A surface built mostly from nonpolar side chains poses a chemical problem: there is plenty to bury, but few polar groups to fix a partner's orientation, and any that get covered must give up their water. This site, on a putative transmembrane protein from Pseudomonadota (possibly a single domain of it), was such a surface, largely helical with scattered charges.

Target sequence: MHTHTFTHPILPERKVRTGFHWSALVFGTLWAFSEGLIAQGGRLAGVDAIAALLVTLDRNATPEVTVAATGLFFVKNVYCGIRASDWLEDALRQAGYRRIP

Starting minibinder, 93 residues: SEAEIRRKFIAKVMRIFREALVKALKEAGAELVQALKNEDLSPEELIALLIKLLPKVQAEVSIAMLPAIAEEEEEMEEELEEERRRQRRRGRR

The two are predicted to dock like this:
Amino acid sequence: MHTHTFTHPILPERKVRTGFHWSALVFGTLWAFSEGLIAQGGRLAGVDAIAALLVTLDRNATPEVTVAATGLFFVKNVYCGIRASDWLEDALRQAGYRRIP
Amino acid sequence: SEAEIRRKFIAKVMRIFREALVKALKEAGAELVQALKNEDLSPEELIALLIKLLPKVQAEVSIAMLPAIAEEEEEMEEELEEERRRQRRRGRR
């Protein structure tokens, strides 16, 4: 397991795990908001709303619609797990952190 | 300052997120309690129930957050515009 270490002149040192983030996979949009990733959280919330709308419009619980909504939810959460390290590092850079080589 | 305005926006959004999450968790918790009262669940069945409840919590929070973010972002942009006008007026003197 590898981490990137970030330092700030005033704030405490932070570490970001590289690679896939399992917490982002499990919690998805909730994870993004909990980390303060508001822009990413908003985009993920849009995907969640679309999935919820599809299920709501499908009053007969059609298997095809159910599979599509479940797939969308899963694929979005996998995307979160893959991109989480980049999003967290970008947030640290925006807050004034610098990566230690 | 612009930095204070942006921090105020972030704090408001995080407060709204926490409130929406608590509300959604209370609703999921009530559903969990009803399931536990009505059935003798094995550990595997309890885990499966929790897995089913997570998308519901996520969807509820997401639906609440979308309009809230849009509204707070609009307010932030208005405050930033006002701050920029104040800075321009000071710069003329």
């Amino acid at each position: 397991m590898h981490t990137h270490t970030f330092t700030h002149p005033i704030l405490p040192e932070r570490k970001v795990r590289t690679g896939f983030h399992w917490s982002a996979l499990v919690f998805g949009t909730l994870w993004a908001f909990s980390e303060g990733l508001i822009a990413q959280g908003g985009r993920l919330a849009g995907v969640d709303a679309i999935a919820a709308l599809l299920v709501t419009l499908d009053r007969n619980a059609t298997p095809e619609v159910t599979v599509a909504a479940t797939g969308l939810f899963f694929v979005k959460n996998v995307y979160c797990g893959i991109r989480a390290s980049d999003w967290l590092e970008d947030a640290l850079r925006q807050a004034g952190y610098r990566r230690i080589p | 300052s612009e930095a204070e305005i942006r921090r105020k926006f972030i704090a408001k959004v995080m407060r709204i997120f926490r409130e929406a999450l608590v509300k959604a968790l209370k609703e999921a918790g009530a559903e969990l309690v009803q399931a536990l009262k009505n059935e003798d669940l094995s550990p595997e069945e309890l885990i499966a129930l929790l897995i089913k409840l997570l998308p519901k919590v996520q969807a509820e929070v997401s639906i609440a957050m979308l309009p809230a973010i849009a509204e707070e972002e609009e307010e932030m942009e208005e405050e930033l515009e006002e701050e920029r006008r104040r800075q321009r007026r000071r710069g003329r003197r």

All structures and binding effects described here were computed, and none was measured. Each step mutated the incumbent, the best design up to that point, and was judged against it.

## Step 1: L54E

L54E sent predicted binding sharply downward. The leucine, on binder helix 2, had rested against target V26, and with glutamate there the complex could not be modelled reliably. A negative charge beside this nonpolar patch probably cost too much desolvation.

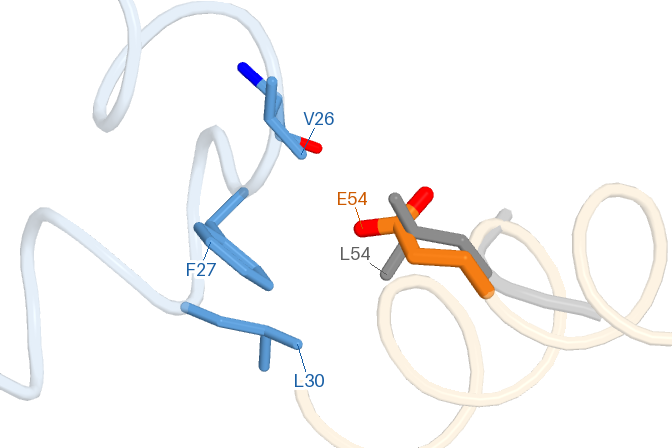
Binder L54E near target V26, F27 and L30, with the old side chain in gray, the new one in orange and target residues in blue. Dashes in these pictures mark polar contacts in a single prediction; the description keeps to bonds found in a majority of the models.

## Step 2: F17W

The predicted outcome of F17W was a loss of binding. From binder helix 1, phenylalanine had lain against target L30, F33 and S34. Tryptophan kept F33 and S34 but lost L30, suggesting that the larger ring fitted the space less well.

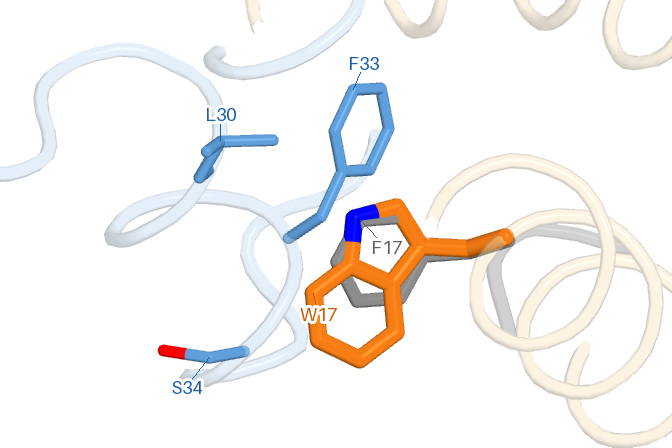
Binder F17W with target L30, F33 and S34.

## Step 3: L54I

With L54I present, the binder's modelled hold loosened. Isoleucine lost leucine's contact with target V26 and found no lasting replacement. The two are equally large and similarly hydrophobic, so shape was the likely cause: isoleucine branches closer to the backbone.

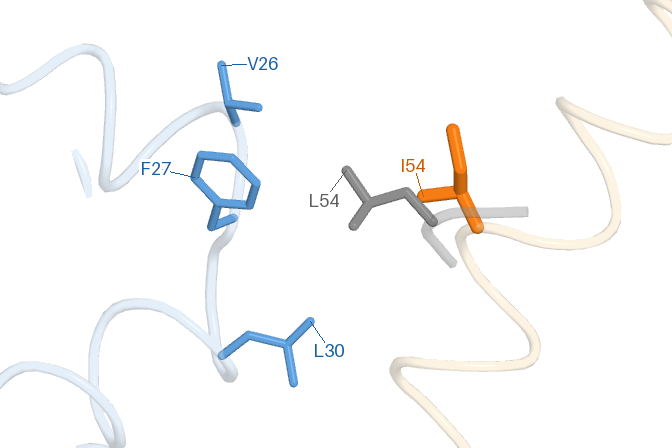
Binder L54I with target V26, F27 and L30.

## Step 4: F9E, L54N and L66E

The variant carrying F9E, L54N and L66E was predicted to bind far less tightly than the incumbent. Binder F9, on helix 1, had covered target I38, while on helix 2, L54 had met V26 and L66 had lain over A45 and G46. No dependable arrangement emerged for the variant. Putting polar or charged groups on these nonpolar patches plausibly undid the interface, though no single mutation could be blamed.

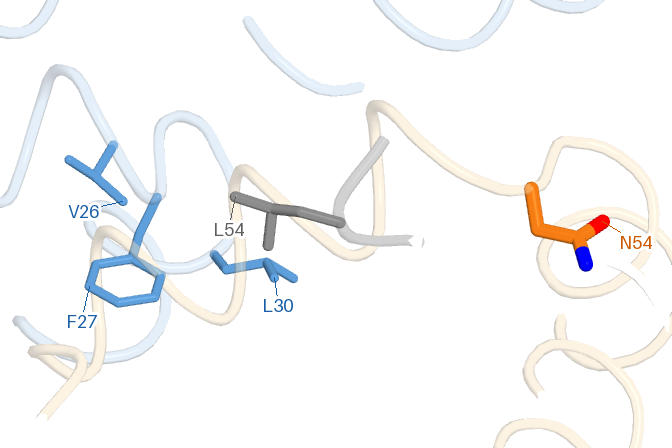
Binder L54N near target V26, F27 and L30, with the variant laid onto the earlier design's pose.

## Step 5: P55F

Swapping in P55F gave a stronger predicted binder. Proline, on binder helix 2, had touched only target F73. Phenylalanine reached T70 as well, and binder Q58 gained a hydrogen bond to target K76. The longer reach may have helped, as may removing a proline from the helix. P55F was carried forward.

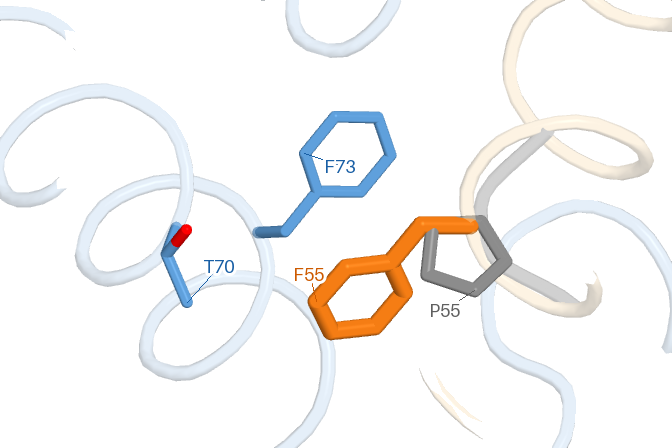
Binder P55F with target T70 and F73.

## Step 6: M14Q and Q58D

M14Q and Q58D together moved predicted binding upward. On binder helix 1, methionine had only grazed target F33, S34 and G36, whereas glutamine hydrogen-bonded to the backbone of F33 and S34 and settled against G36.

On helix 2, Q58 had hydrogen-bonded to target T29 and K76 and touched L30, D48 and F73. Aspartate traded these contacts for a salt bridge with K76, at the price of sitting near the like-charged D48. Either mutation could have supplied the gain, and both joined the incumbent.

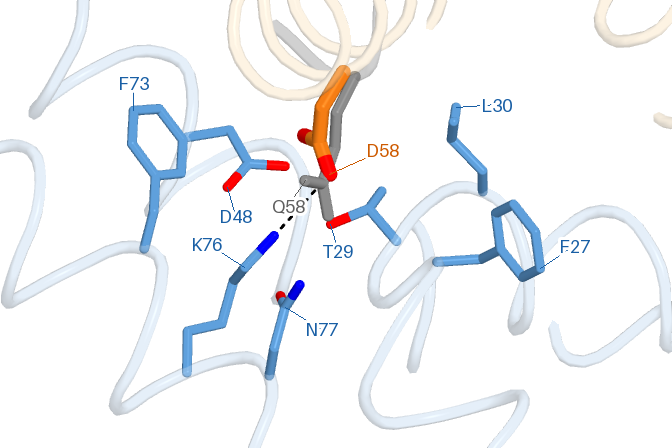
Binder Q58D with target residues including T29, D48, F73 and K76.

## Step 7: F17Y, S62V and M65F

The computed result of F17Y, S62V and M65F was a large loss of binding. Binder F17 and M65 had both leaned on target F33, while S62, on helix 2, had sat against A45 and hydrogen-bonded to D48. The variant could not be placed on the target with any certainty. Each replacement was bulkier, so crowding was a possible cause, but their effects could not be separated.

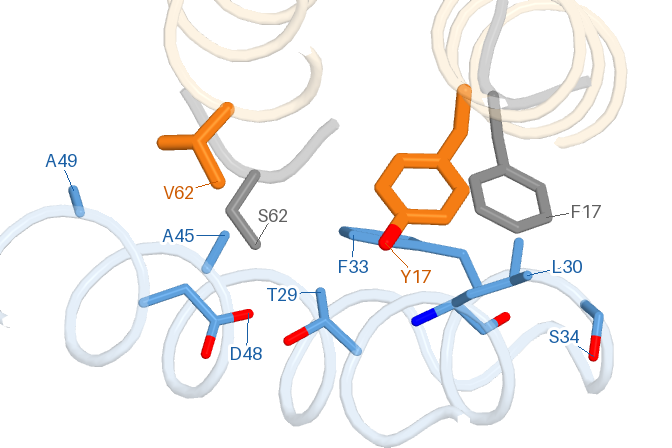
Binder F17Y and S62V with target residues including L30, F33, S34, A45 and D48.

## Step 8: V13F

Once V13F was present, the predicted hold loosened greatly. Valine, on binder helix 1, had touched target I38. Phenylalanine kept that contact and added F33. Elsewhere, binder F55 picked up target A51, and binder Q14 slipped off target G36. The contacts alone did not explain so large a drop, though the ring may have nudged the helices out of their preferred seating.

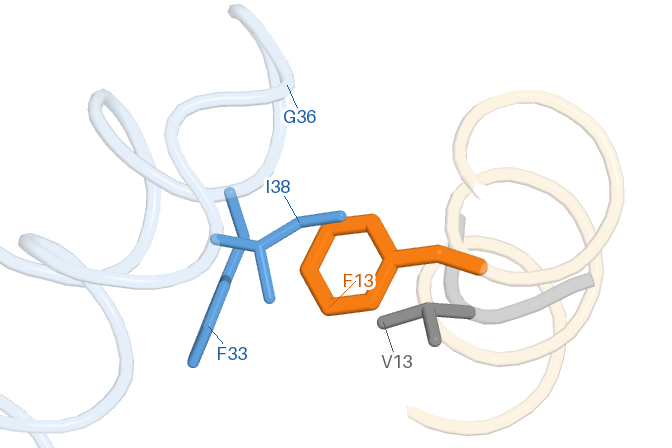
Binder V13F with target F33, G36 and I38.

## Step 9: E75K

The E75K variant was predicted to bind about as tightly as the incumbent. Neither residue at this position on binder helix 2 made a persistent contact with the target, which probably explained why reversing the charge mattered so little. The incumbent kept E75.

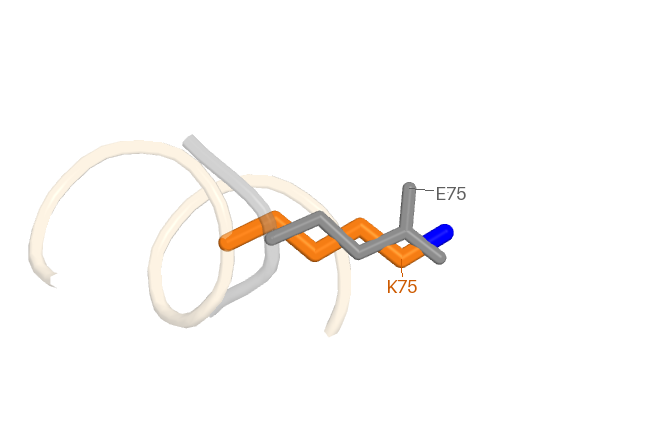
Binder E75K, with no target residue close enough to be drawn.

## Step 10: Q14L, F17Y and L66F

Introducing Q14L, F17Y and L66F produced a much weaker predicted binder. Leucine at binder position 14 gave up the hydrogen bonds to the target backbone and touched I38 instead. Y17 kept target F33 and hydrogen-bonded to the backbone of L30, but lost the close fit against L30 and S34. F66 covered target A45 and G46, as leucine had.

The wider interface shifted too. Binder L54, D58 and I63 gained target F27, L30 and A52 respectively, while binder I10 and I69 left target I38 and binder L21 left L30. This suggested a poorer seating overall, without singling out a mutation.

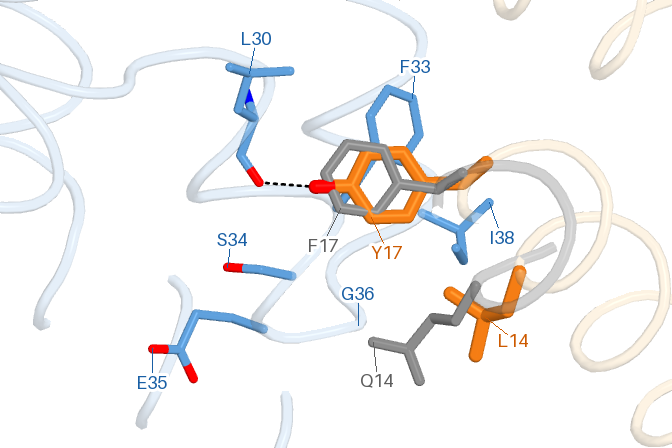
Binder F17Y and Q14L with target residues including L30, F33, S34, G36 and I38.

## Step 11: L54R and I63L

L54R with I63L left predicted binding essentially level. Arginine replaced leucine's nonpolar contact with target V26 by a hydrogen bond to that residue's backbone, and leucine at binder position 63 met target A49 just as isoleucine had. Binder D58 gained target L30 but lost its salt bridge with K76. Gains and losses may have cancelled, and neither mutation was kept.

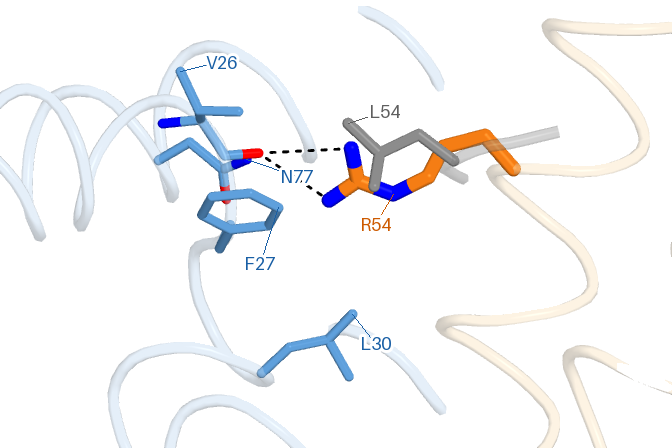
Binder L54R with target V26, F27, L30 and N77.

## Step 12: D58N and S62A

The expected outcome of D58N and S62A was no real change in binding. Asparagine lost the salt bridge with target K76, escaped the repulsion from D48, and lay against L30 and F73. Alanine kept target A45 but dropped serine's hydrogen bond to D48. Those polar links therefore seemed dispensable, at least when the repulsion went with them. The incumbent stayed.

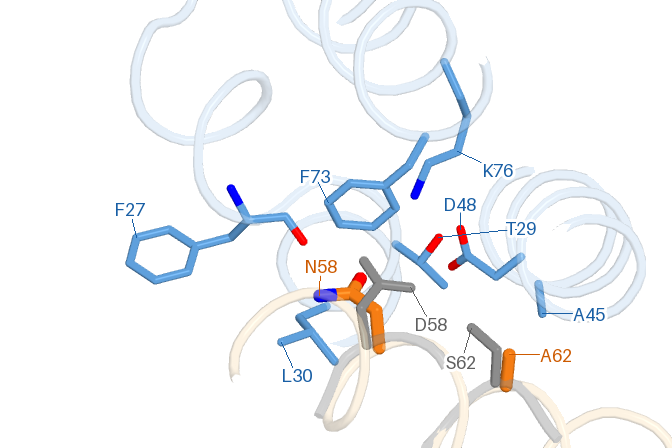
Binder D58N and S62A with target residues including L30, A45, D48, F73 and K76.

## Step 13: F9Y, F55Q and D58Q

With F9Y, F55Q and D58Q in place, the modelled hold stayed about the same. Binder Y9 covered target I38 as phenylalanine had, but Q55 only brushed T70 and F73. Binder Q58 exchanged the salt bridge for hydrogen bonds to target K76 and the T29 backbone, and regained contact with L30, D48 and F73. That may have offset the thinner contact at position 55. The set was not adopted.

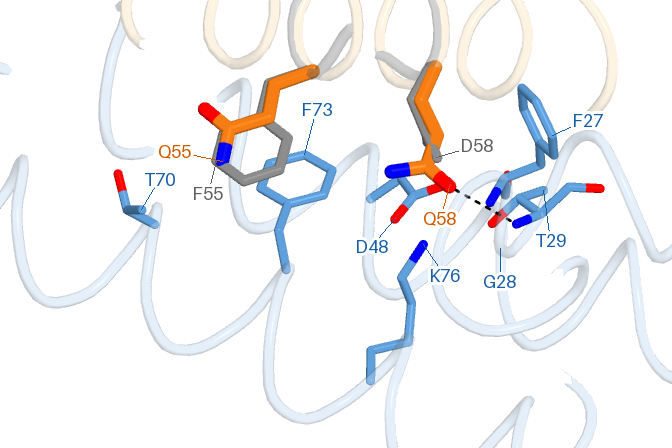
Binder D58Q and F55Q with target residues including T29, D48, T70, F73 and K76.

## Step 14: V22G

The V22G variant was computed to bind much as the incumbent did. This position on binder helix 1 had no lasting contact with the target before or after. Glycine tends to destabilize helices, but no such cost was evident in the comparison. V22 was retained.

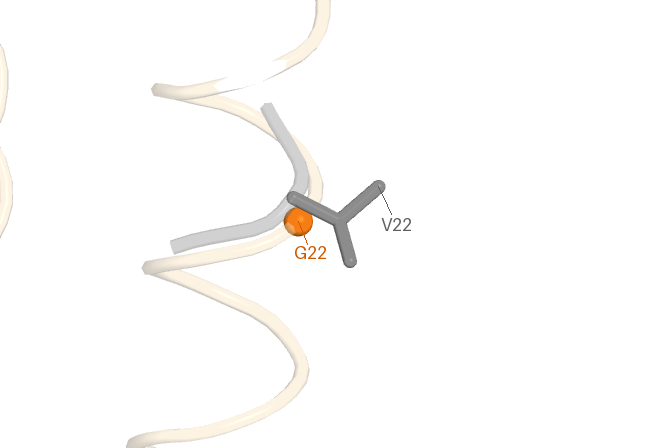
Binder V22G, with no target residue close enough to be drawn.

## Step 15: F9Y, L54Q and F55Q

Swapping in F9Y, L54Q and F55Q yielded a stronger predicted binder. Binder Y9 preserved the contact with target I38. Where L54 had simply touched target V26, Q54 hydrogen-bonded to its backbone and lay against F73. Binder Q55 kept phenylalanine's contacts with target T70 and F73 and added a hydrogen bond to T70.

Glutamine seemed to suit this region because its carbon chain could rest on the ring while its amide reached a polar partner. The contrast with step 13 hinted at a role for Q54, but the variants also differed at position 58, so the credit remained shared. All three mutations entered the incumbent.

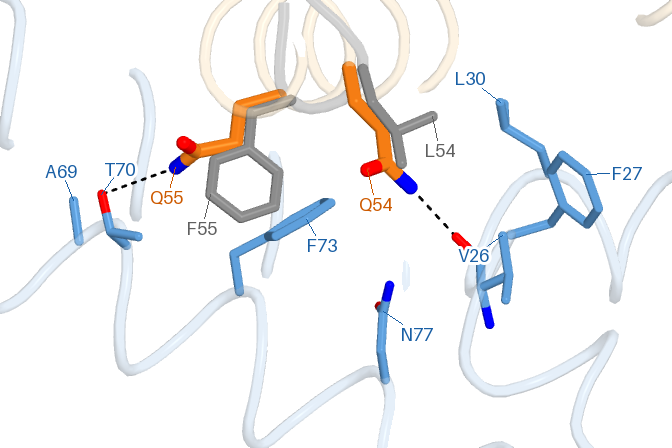
Binder F55Q and L54Q with target residues including V26, T70 and F73.

## Step 16: Q55N and I69K

Q55N with I69K drove predicted binding steeply downward. Binder Q55 had engaged target T70 and F73, and I69, on helix 2, had lain against F33 and I38. No trustworthy model of the new complex was obtained. Asparagine may have been too short to bond with T70, or lysine may have brought an unpaired charge to a hydrophobic patch. The pair left this unresolved.

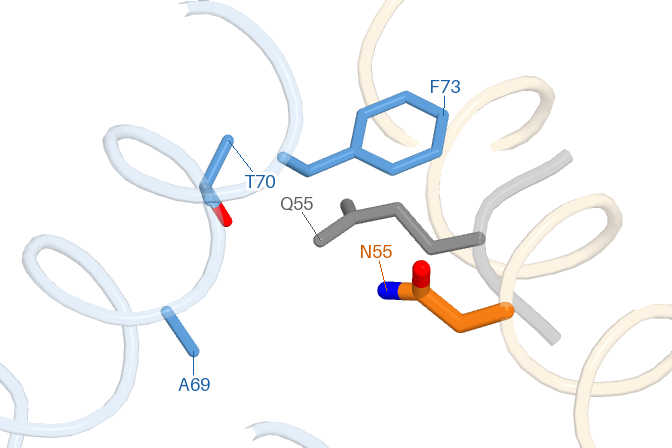
Binder Q55N near target A69, T70 and F73, with the variant laid onto the earlier design's pose.

## What the target asked of a binder

The best design came from step 15 and differed from the start by F9Y, M14Q, L54Q, P55Q and Q58D. It was predicted to bind far better than the starting design, with a confidently modelled interface.

Its sequence: SEAEIRRKYIAKVQRIFREALVKALKEAGAELVQALKNEDLSPEELIALLIKLQQKVDAEVSIAMLPAIAEEEEEMEEELEEERRRQRRRGRR

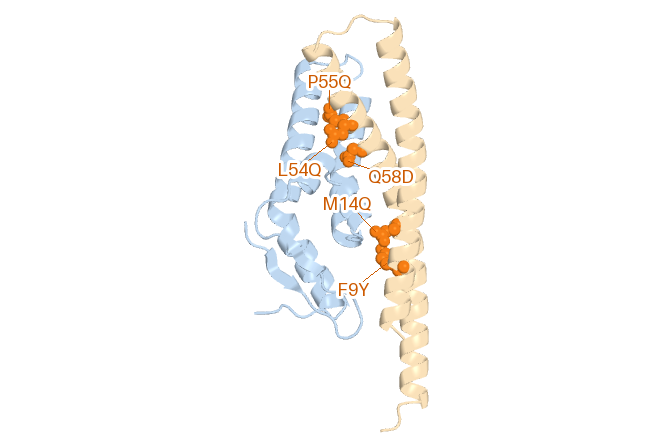
The whole final complex, with the target in pale blue, the binder in pale orange and side chains that differ from the start as orange spheres.

The predictions favored closely fitted hydrophobic side chains over target L30, F33 and I38, supplied by binder V13, F17, L21, V61, M65 and I69, with an aromatic ring at position 9. Binder I63 and L66 covered target A49, A45 and G46, and I51 met F74. Several of these binder positions were never varied, so their support came from modelled contacts alone.

Around that core, the favored designs used glutamines at binder positions 14, 54 and 55 to reach the target backbone at F33, S34 and V26 and the side chain of T70, although each arrived alongside other mutations. Position 58, between target D48 and K76, accepted aspartate, asparagine or glutamine in the combinations tried, and position 62 accommodated a small serine or alanine. Positions 22 and 75 made little difference.

The predictions argued most directly against larger rings at binder positions 13 and 17 and against glutamate or isoleucine at 54, and they preferred phenylalanine to proline at 55. Combined mutations also counselled against charges at 9, 66 and 69, where the binder faced the target's nonpolar surface.